The target is a SigE family RNA polymerase sigma factor from Actinomycetes: MSHRDDDFVAYVDARGATLLRIARLLTAGDRHAAEDLVQTTLEKAYVAWPRIKRHDTQDAYVRSIMTRSAIDRTRRRQRRGEVLTDTVPESAHAPDGPEERDAVWSVLAALSARQRAVLVLRYYEDLSEAQIADALGCSPGTVKAHASRGVALMRELLADPSDLDATGPNR

The starting binder is a 115-residue nanobody (VHH): QLQLVESGGGLVQAGGSMRLSCAASRNVAGLVVGWHRQAPGKQRELVAKILLGITDYADSVKGRFTISRDNTKNTVYLQMNSLKVEDTAVYYCAALDLDEPRAYWGQGTQVTVSS

Backbone model:
Amino acid sequence: MSHRDDDFVAYVDARGATLLRIARLLTAGDRHAAEDLVQTTLEKAYVAWPRIKRHDTQDAYVRSIMTRSAIDRTRRRQRRGEVLTDTVPESAHAPDGPEERDAVWSVLAALSARQRAVLVLRYYEDLSEAQIADALGCSPGTVKAHASRGVALMRELLADPSDLDATGPNR
Amino acid sequence: QLQLVESGGGLVQAGGSMRLSCAASRNVAGLVVGWHRQAPGKQRELVAKILLGITDYADSVKGRFTISRDNTKNTVYLQMNSLKVEDTAVYYCAALDLDEPRAYWGQGTQVTVSS
Repeated sequence: MSHRDDDFVAYVDARGATLLRIARLLTAGDRHAAEDLVQTTLEKAYVAWPRIKRHDTQDAYVRSIMTRSAIDRTRRRQRRGEVLTDTVPESAHAPDGPEERDAVWSVLAALSARQRAVLVLRYYEDLSEAQIADALGCSPGTVKAHASRGVALMRELLADPSDLDATGPNR
Repeated sequence: QLQLVESGGGLVQAGGSMRLSCAASRNVAGLVVGWHRQAPGKQRELVAKILLGITDYADSVKGRFTISRDNTKNTVYLQMNSLKVEDTAVYYCAALDLDEPRAYWGQGTQVTVSS
């Protein structure tokens, strides 16, 4: 194996679980789509890996690939008028807190793909507006607009505090 | 497994301030984290929650309490200002991992507001 192949494997070992969780958020809880997104992201990252600097730029590059791929995936589905069954027929018999989890995933699904990407990058990855703009290939003003609209929608949909308290403590 | 440990509780005079901390055993950025409280003889109630930086509050604490998160420390905070005797309760941190079937709870920290 080349030195670059070993470096890529080490990156995946260190970051793979985090990438899957980001992909779950970007796909609004669609497990199948999230796994496909991670596969697509790692495939593209591997091809580009010889051109990527060492560790301090790898996360930024992989992040950009994943978020742009997530946006493109949603846009292609919308253009074809496809039913998004991958996000809906998740197991309906989750054991604890199913209504609260379903409500949160529904809130995330109500965001546009760009709004969701901006919020995940800002709040999960702690990126600045400039870093998000760089990752998405758009202006910081566009990032700010998507963030503002996304935050407003999430607050509106999460305004019932009893939804998150439905399960209570598990003793 | 996720473990949550609350700290920062104690005795405070009415009108005072206090900050509760909820230290998690792993990253909390993608979790729904809430602060709940239970006063003697009352049902437990949600006080504040945070998901992806988006916060929501019970009406009784709006404008006085602020929930926040520090991902580098795996910690969620509840800043409580303008405390009232009615805020006296055991405060619990709870987290819901959207990919797991159950919520996780801390053991609670007592907050006592004296007049």

The site is mostly helical, with hydrophobic side chains flanked by charged ones. At the start, the binder's CDR1 touches target V104 and Y124, its CDR2 lies against target V104, Y124, V151 and M154, and its CDR3 meets target R24, R101 and W105. Numbering runs sequentially along each chain, not by an antibody scheme. Nothing here is measured: structures and binding effects alike are computational predictions. Each candidate is built on and compared with the best design so far, the incumbent.

## Candidate 1: L52->F/D56->L

Against the target, L52->F/D56->L in CDR2 makes for a better predicted binder. Binder L52 rests on target Y124, whereas F52 lies against target L119, V120 and Y123. Binder D56 contacts target A159, while L56 only grazes target R155. The pose shifts, and binder K49 and R69 lose hydrogen bonds to the backbone of target L158 and Y123, respectively. This comparison cannot separate the replacements, and both enter the new incumbent.

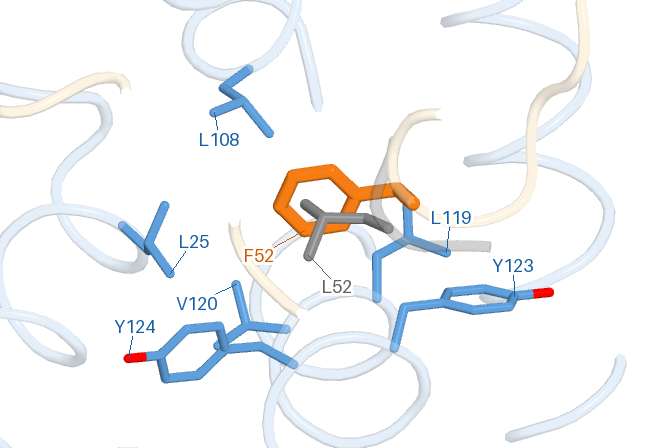
L52->F is shown with the old side chain in gray, the new one in orange, and target residues, including L119, V120, Y123 and Y124, in blue. Only one of the repeated predictions is pictured each time, with dashes for its possible hydrogen bonds; some don't hold up in repeat predictions, and the text doesn't count them.

## Candidate 2: F52->L

As far as predicted binding goes, F52->L is roughly neutral. Leucine keeps target Y123 but gives up L119 and V120. Binder R69 regains its hydrogen bond, while binder L51 loses target L158 and binder D99 loses a salt bridge to target R21. Either hydrophobic residue seems to serve here, which suggests that D56->L accounts for much of the previous gain, although its sparse contacts do not explain why. The incumbent keeps F52.

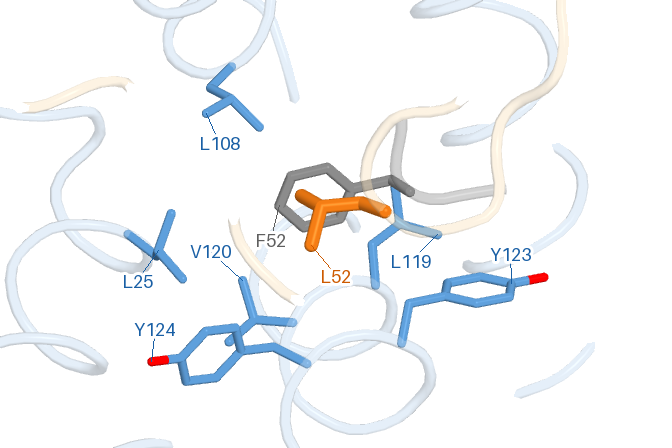
F52->L is shown beside target L119, V120, Y123 and Y124.

## Candidate 3: D99->Q

The binder receives D99->Q in CDR3, and the computed outcome is essentially no change. Aspartate forms salt bridges with target R21 and R24. Glutamine instead hydrogen-bonds to R24 and the R21 backbone, and lies against both arginines and target W105. Neutral polar contacts and extra packing plausibly make up for the lost charge pairing. D99 stays.

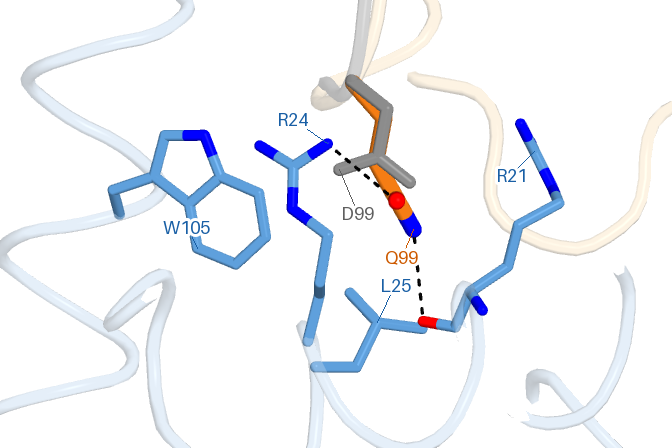
D99->Q is shown with target R21, R24, L25 and W105.

## Candidate 4: A29->I

Against the target, A29->I in CDR1 is predicted to make a worse binder. Alanine sits snugly on target Y124, but isoleucine only brushes target Y123, Y124 and D126. Binder F52 picks up target M154, evidently without compensating. The branched side chain may be too bulky to settle where a methyl group fits, and A29 is retained.

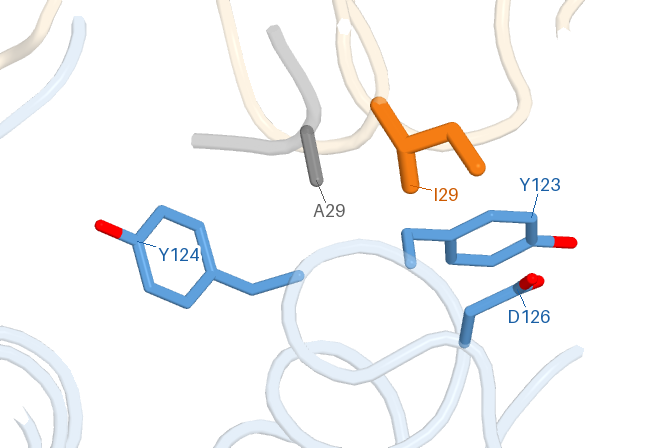
A29->I is shown near target Y123, Y124 and D126.

## Candidate 5: A29->L

For modelled binding, A29->L is detrimental. The contact with target Y124 disappears, and leucine finds no lasting partner. The pose shifts, with binder F52 gaining target M154 but binder D97 and D99 losing their salt bridges to target R21. As with isoleucine, extra bulk seems to spoil a close fit. The incumbent stands.

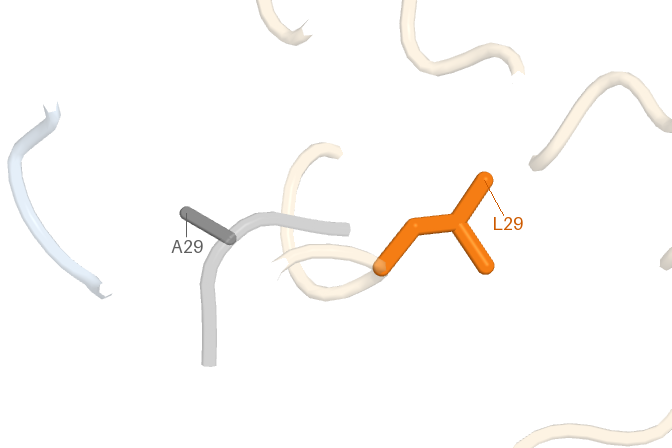
A29->L is shown with the old binder laid onto the new pose and no target residue near enough to draw.

## Candidate 6: L51->F

The replacement L51->F is made in CDR2, and the predicted outcome is an improvement. Leucine contacts target V104 and L158. Phenylalanine keeps V104 and trades L158 for target L108 and M154, while neighboring binder F52 gains target Y124. The larger ring probably fills the nonpolar space between these helical residues more completely. This candidate becomes the incumbent.

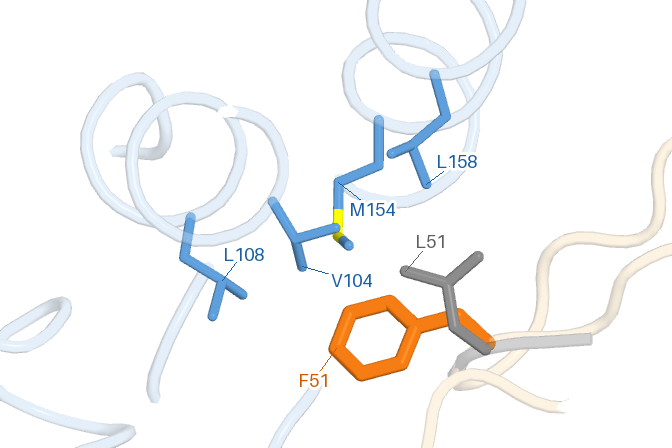
L51->F is shown among target V104, L108, M154 and L158.

## Candidate 7: F51->Y/A103->Y

Against the target, F51->Y/A103->Y makes for a far worse binder in the prediction. Binder Y51 keeps target M154 and reaches L158 but loses V104 and L108, and binder F52 loses target Y124. In CDR3, where A103 has no stable contact, Y103 touches and hydrogen-bonds to target E100. Binder framework residues R44 and W105 also gain target P169. A hydroxyl may be unwelcome in the greasy patch around binder position 51, but neither replacement is tested alone. Both are dropped.

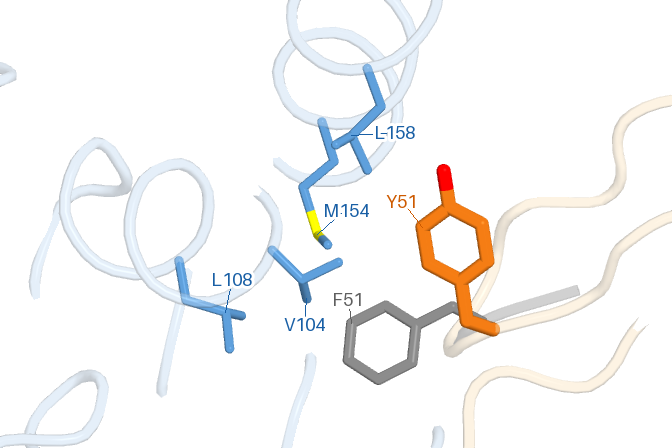
F51->Y is shown among target V104, L108, M154 and L158.

## Candidate 8: L96->Q

As far as binding the target goes, L96->Q in CDR3 is expected to be detrimental. Leucine lies along target E100 and R101, whereas glutamine only skims target R101 and L164. The pose moves, adding contacts with target P161 and L164 but separating binder F52 from target Y124. Charged side chains have nonpolar stems, and leucine probably covers these better than an amide does. L96 remains.

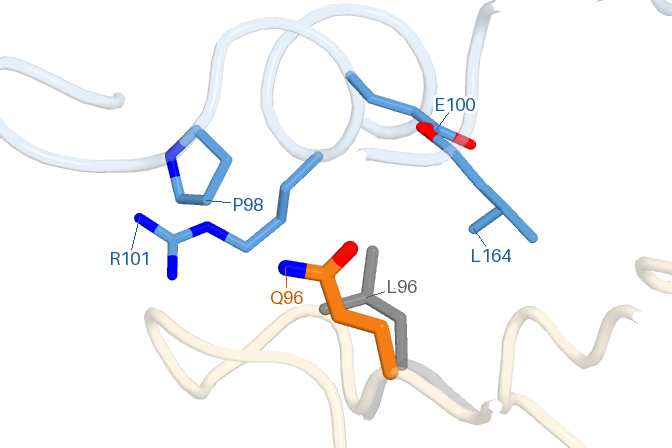
L96->Q is shown with target P98, E100, R101 and L164.

## Candidate 9: F52->Y/D97->N

The binder takes F52->Y/D97->N, and the computed outcome is a steep decline. In the incumbent, F52 nestles among target L25, L119, V120, Y123 and Y124, and D97 in CDR3 pairs with target R21. The candidate cannot be placed reliably, so its contacts are unknown. Adding a hydroxyl to a hydrophobic cluster and removing a complementary charge could each hurt. Neither is kept.

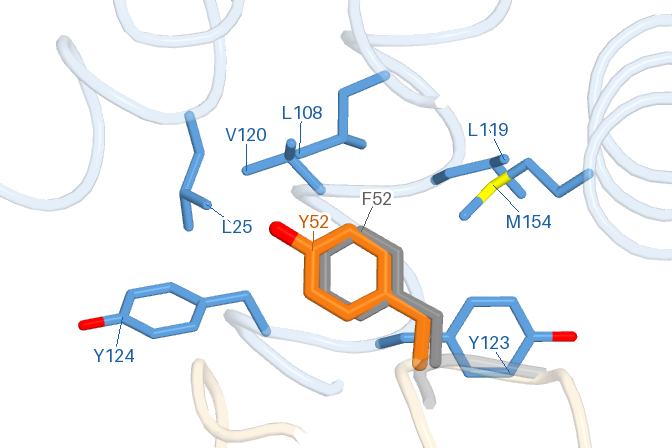
F52->Y is shown with target residues including L25, L119, V120, Y123 and Y124.

## Candidate 10: K49->R/G53->T

Against the target, K49->R/G53->T in CDR2 makes for a much poorer predicted binder. Binder K49 has no persistent contact in the incumbent, while R49 forms a salt bridge with target E100 and a hydrogen bond to the backbone of target L158. Binder T53 presses on target Y123 and V151, which glycine hardly reaches, and binder I54 gains V151 too. These added contacts do not explain the result. The loop may need glycine's backbone freedom, but that is conjecture. The incumbent is unchanged.

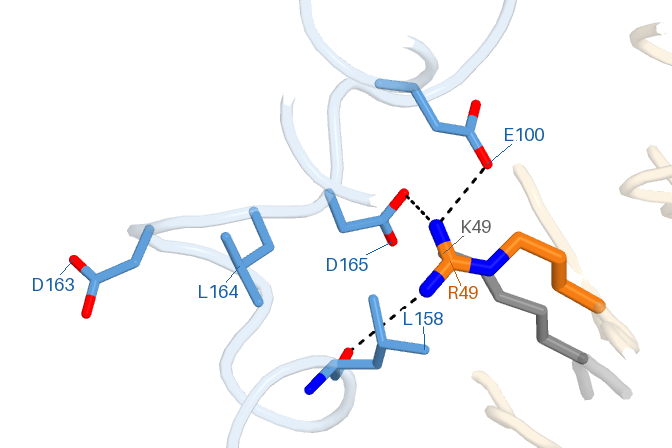
K49->R is shown near target E100, L158, D163, L164 and D165.

## Candidate 11: F52->T/P101->Y

For predicted binding, F52->T/P101->Y is severely detrimental. No trustworthy pose emerges to compare with the old contacts. Threonine is probably too small and polar to replace the ring against target L119, V120 and Y123. Binder P101 only grazes target R101, though proline may help shape CDR3. The blame cannot be divided, and both replacements are discarded.

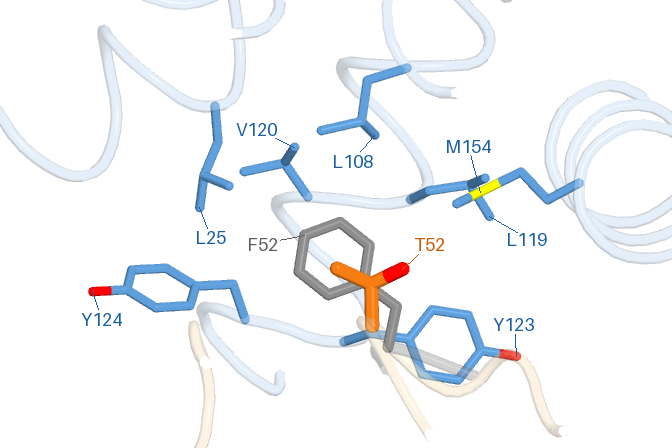
F52->T is shown with target residues including L119, V120, Y123 and Y124.

## Candidate 12: G53->F/T55->S

CDR2 is changed by G53->F/T55->S, and modelled binding falls sharply. In the incumbent, G53 lightly touches target Y123 and V151, and the T55 backbone hydrogen-bonds to target R155. The new complex is too uncertain to read. Serine could in principle keep a backbone bond, so suspicion leans toward the bulky replacement of glycine, without proof. G53 and T55 stay.

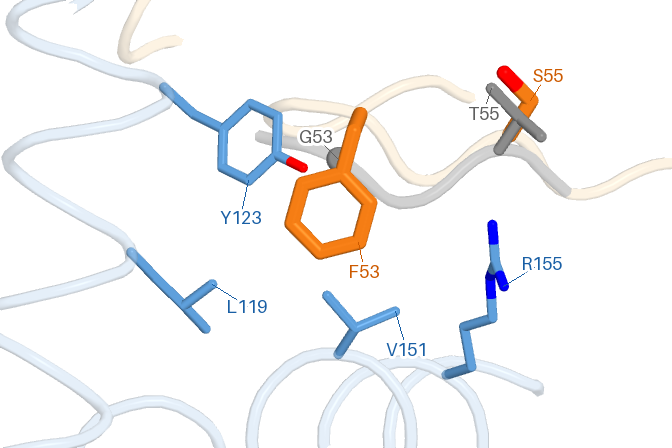
G53->F/T55->S is shown beside target L119, Y123, V151 and R155.

## Candidate 13: A103->E

Against the target, A103->E in CDR3 leaves predicted binding about the same. Alanine has no regular partner, and glutamate brings a negative charge near target E100. Any repulsion seems minor, perhaps because the side chain can turn toward solvent. The incumbent keeps A103.

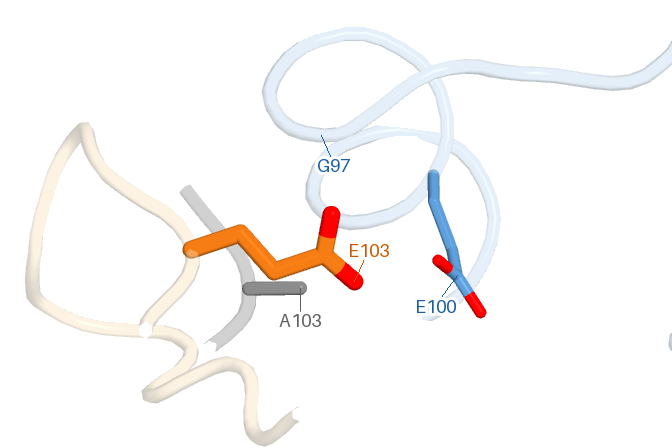
A103->E is shown near target G97 and E100.

## Candidate 14: L98->F

As far as computed binding goes, L98->F in CDR3 is strongly detrimental. Leucine fits against target R101, V104 and W105, with a backbone hydrogen bond to W105. Phenylalanine preserves the W105 interactions and reaches target L25, but loses R101 and V104. The pose shifts, adding contacts with target L158 and L164 while binder L96 loses target R101. The flat ring appears to fit this spot poorly, and L98 is retained.

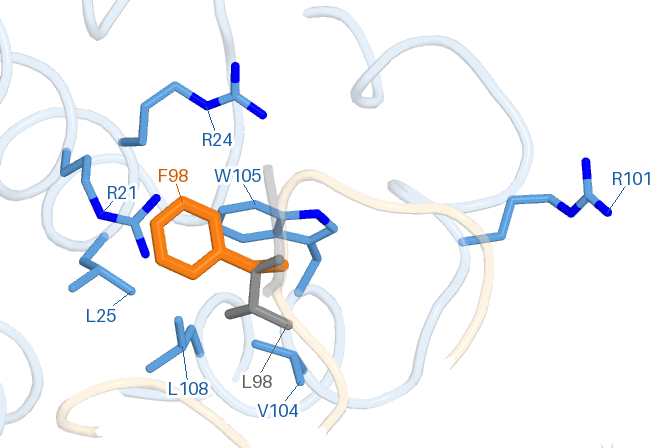
L98->F is shown with target residues including L25, R101, V104 and W105.

## Candidate 15: L98->W/R102->P

CDR3 receives L98->W/R102->P, and the predicted outcome is a large decline. Tryptophan keeps leucine's packing partners but loses the backbone hydrogen bond to target W105. Binder R102 brushes target D96, while proline makes no lasting contact. In the shifted pose, binder N27 and N71 gain contacts around target Y123, Y124 and D126, but binder F52 loses Y124 and binder D99 loses its salt bridge to target R21. Excess bulk at position 98 would fit the phenylalanine result, though proline may also distort the loop. Neither is carried forward.

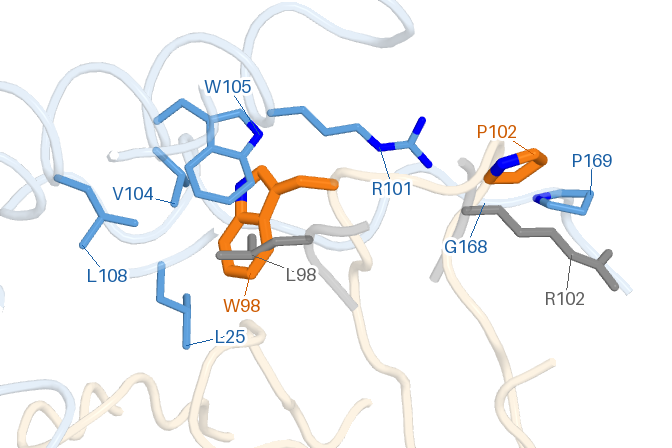
L98->W/R102->P is shown with target residues including R101, V104 and W105.

## Candidate 16: F52->N

Against the target, F52->N is expected to make a far worse binder. The ring that contacts target L25, L119, V120, Y123 and Y124 gives way to a small amide, and no dependable pose results. Since this replacement comes alone, it supports the inference that the cluster needs a hydrophobic partner. F52 stays.

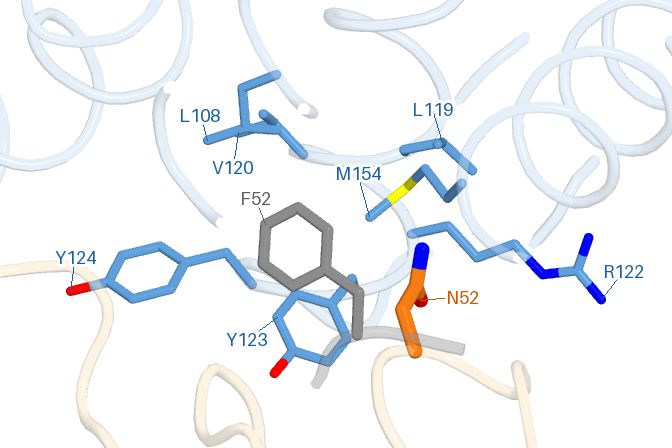
F52->N is shown with target residues including L119, V120, Y123 and Y124.

## Candidate 17: F52->Y

For modelled binding, F52->Y alone is highly detrimental. Tyrosine still meets target L119, Y123 and Y124 but loses L25 and V120. A hydroxyl is costly to bury without a hydrogen-bond partner, which may keep the ring from seating fully. This replacement could therefore suffice to explain candidate 9, leaving the effect of D97->N unknown. The incumbent stands.

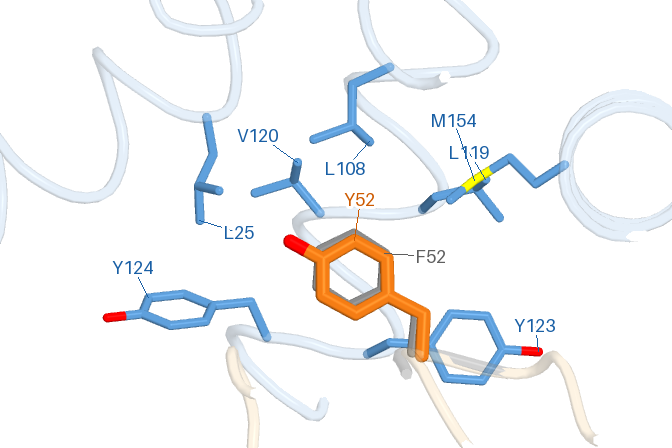
F52->Y is shown with target residues including L25, L119, V120, Y123 and Y124.

## The resulting design and what the target wants

The overall best is candidate 6, which carries L51->F/L52->F/D56->L. Its modelled interface is confident, and it is predicted to bind far better than the start.

Its sequence is: QLQLVESGGGLVQAGGSMRLSCAASRNVAGLVVGWHRQAPGKQRELVAKIFFGITLYADSVKGRFTISRDNTKNTVYLQMNSLKVEDTAVYYCAALDLDEPRAYWGQGTQVTVSS

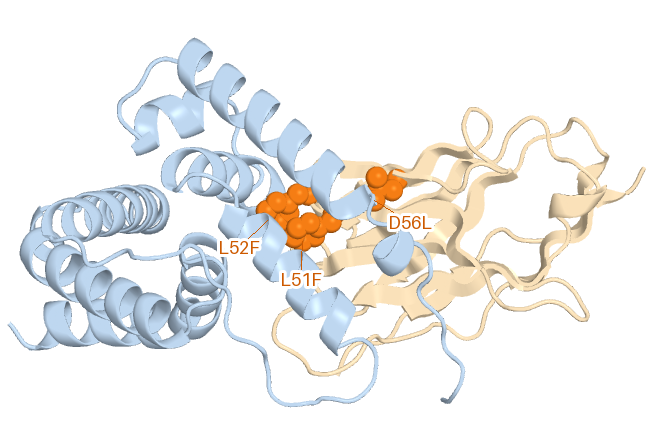
The whole final complex is shown with the target in pale blue, the binder in pale orange, and side chains that differ from the start as orange spheres.

The predictions favor a hydrophobic CDR2. Binder position 51 does better with phenylalanine than leucine against target V104, L108 and M154. Position 52 needs a nonpolar side chain facing the target cluster around L119, V120 and Y123: phenylalanine serves, leucine is comparable when tested alongside L51, and tyrosine and asparagine fare much worse. Leucine appears preferable to aspartate at binder position 56, for reasons the contacts leave open.

Elsewhere, the predictions favor fit over size: alanine at binder position 29 against target Y124, leucine at 96 along target E100 and R101, and leucine at 98 against target R101, V104 and W105. Binder D97 and D99 complement the target's basic R21 and R24 patch, although a hydrogen-bonding glutamine does about as well at 99.

On these predictions, the things to avoid in the binder are bulk at 29, aromatic rings at 98, and polar groups at 52 or 96. Tyrosine at 51 and replacements of G53 also look risky, though that evidence comes only from paired changes.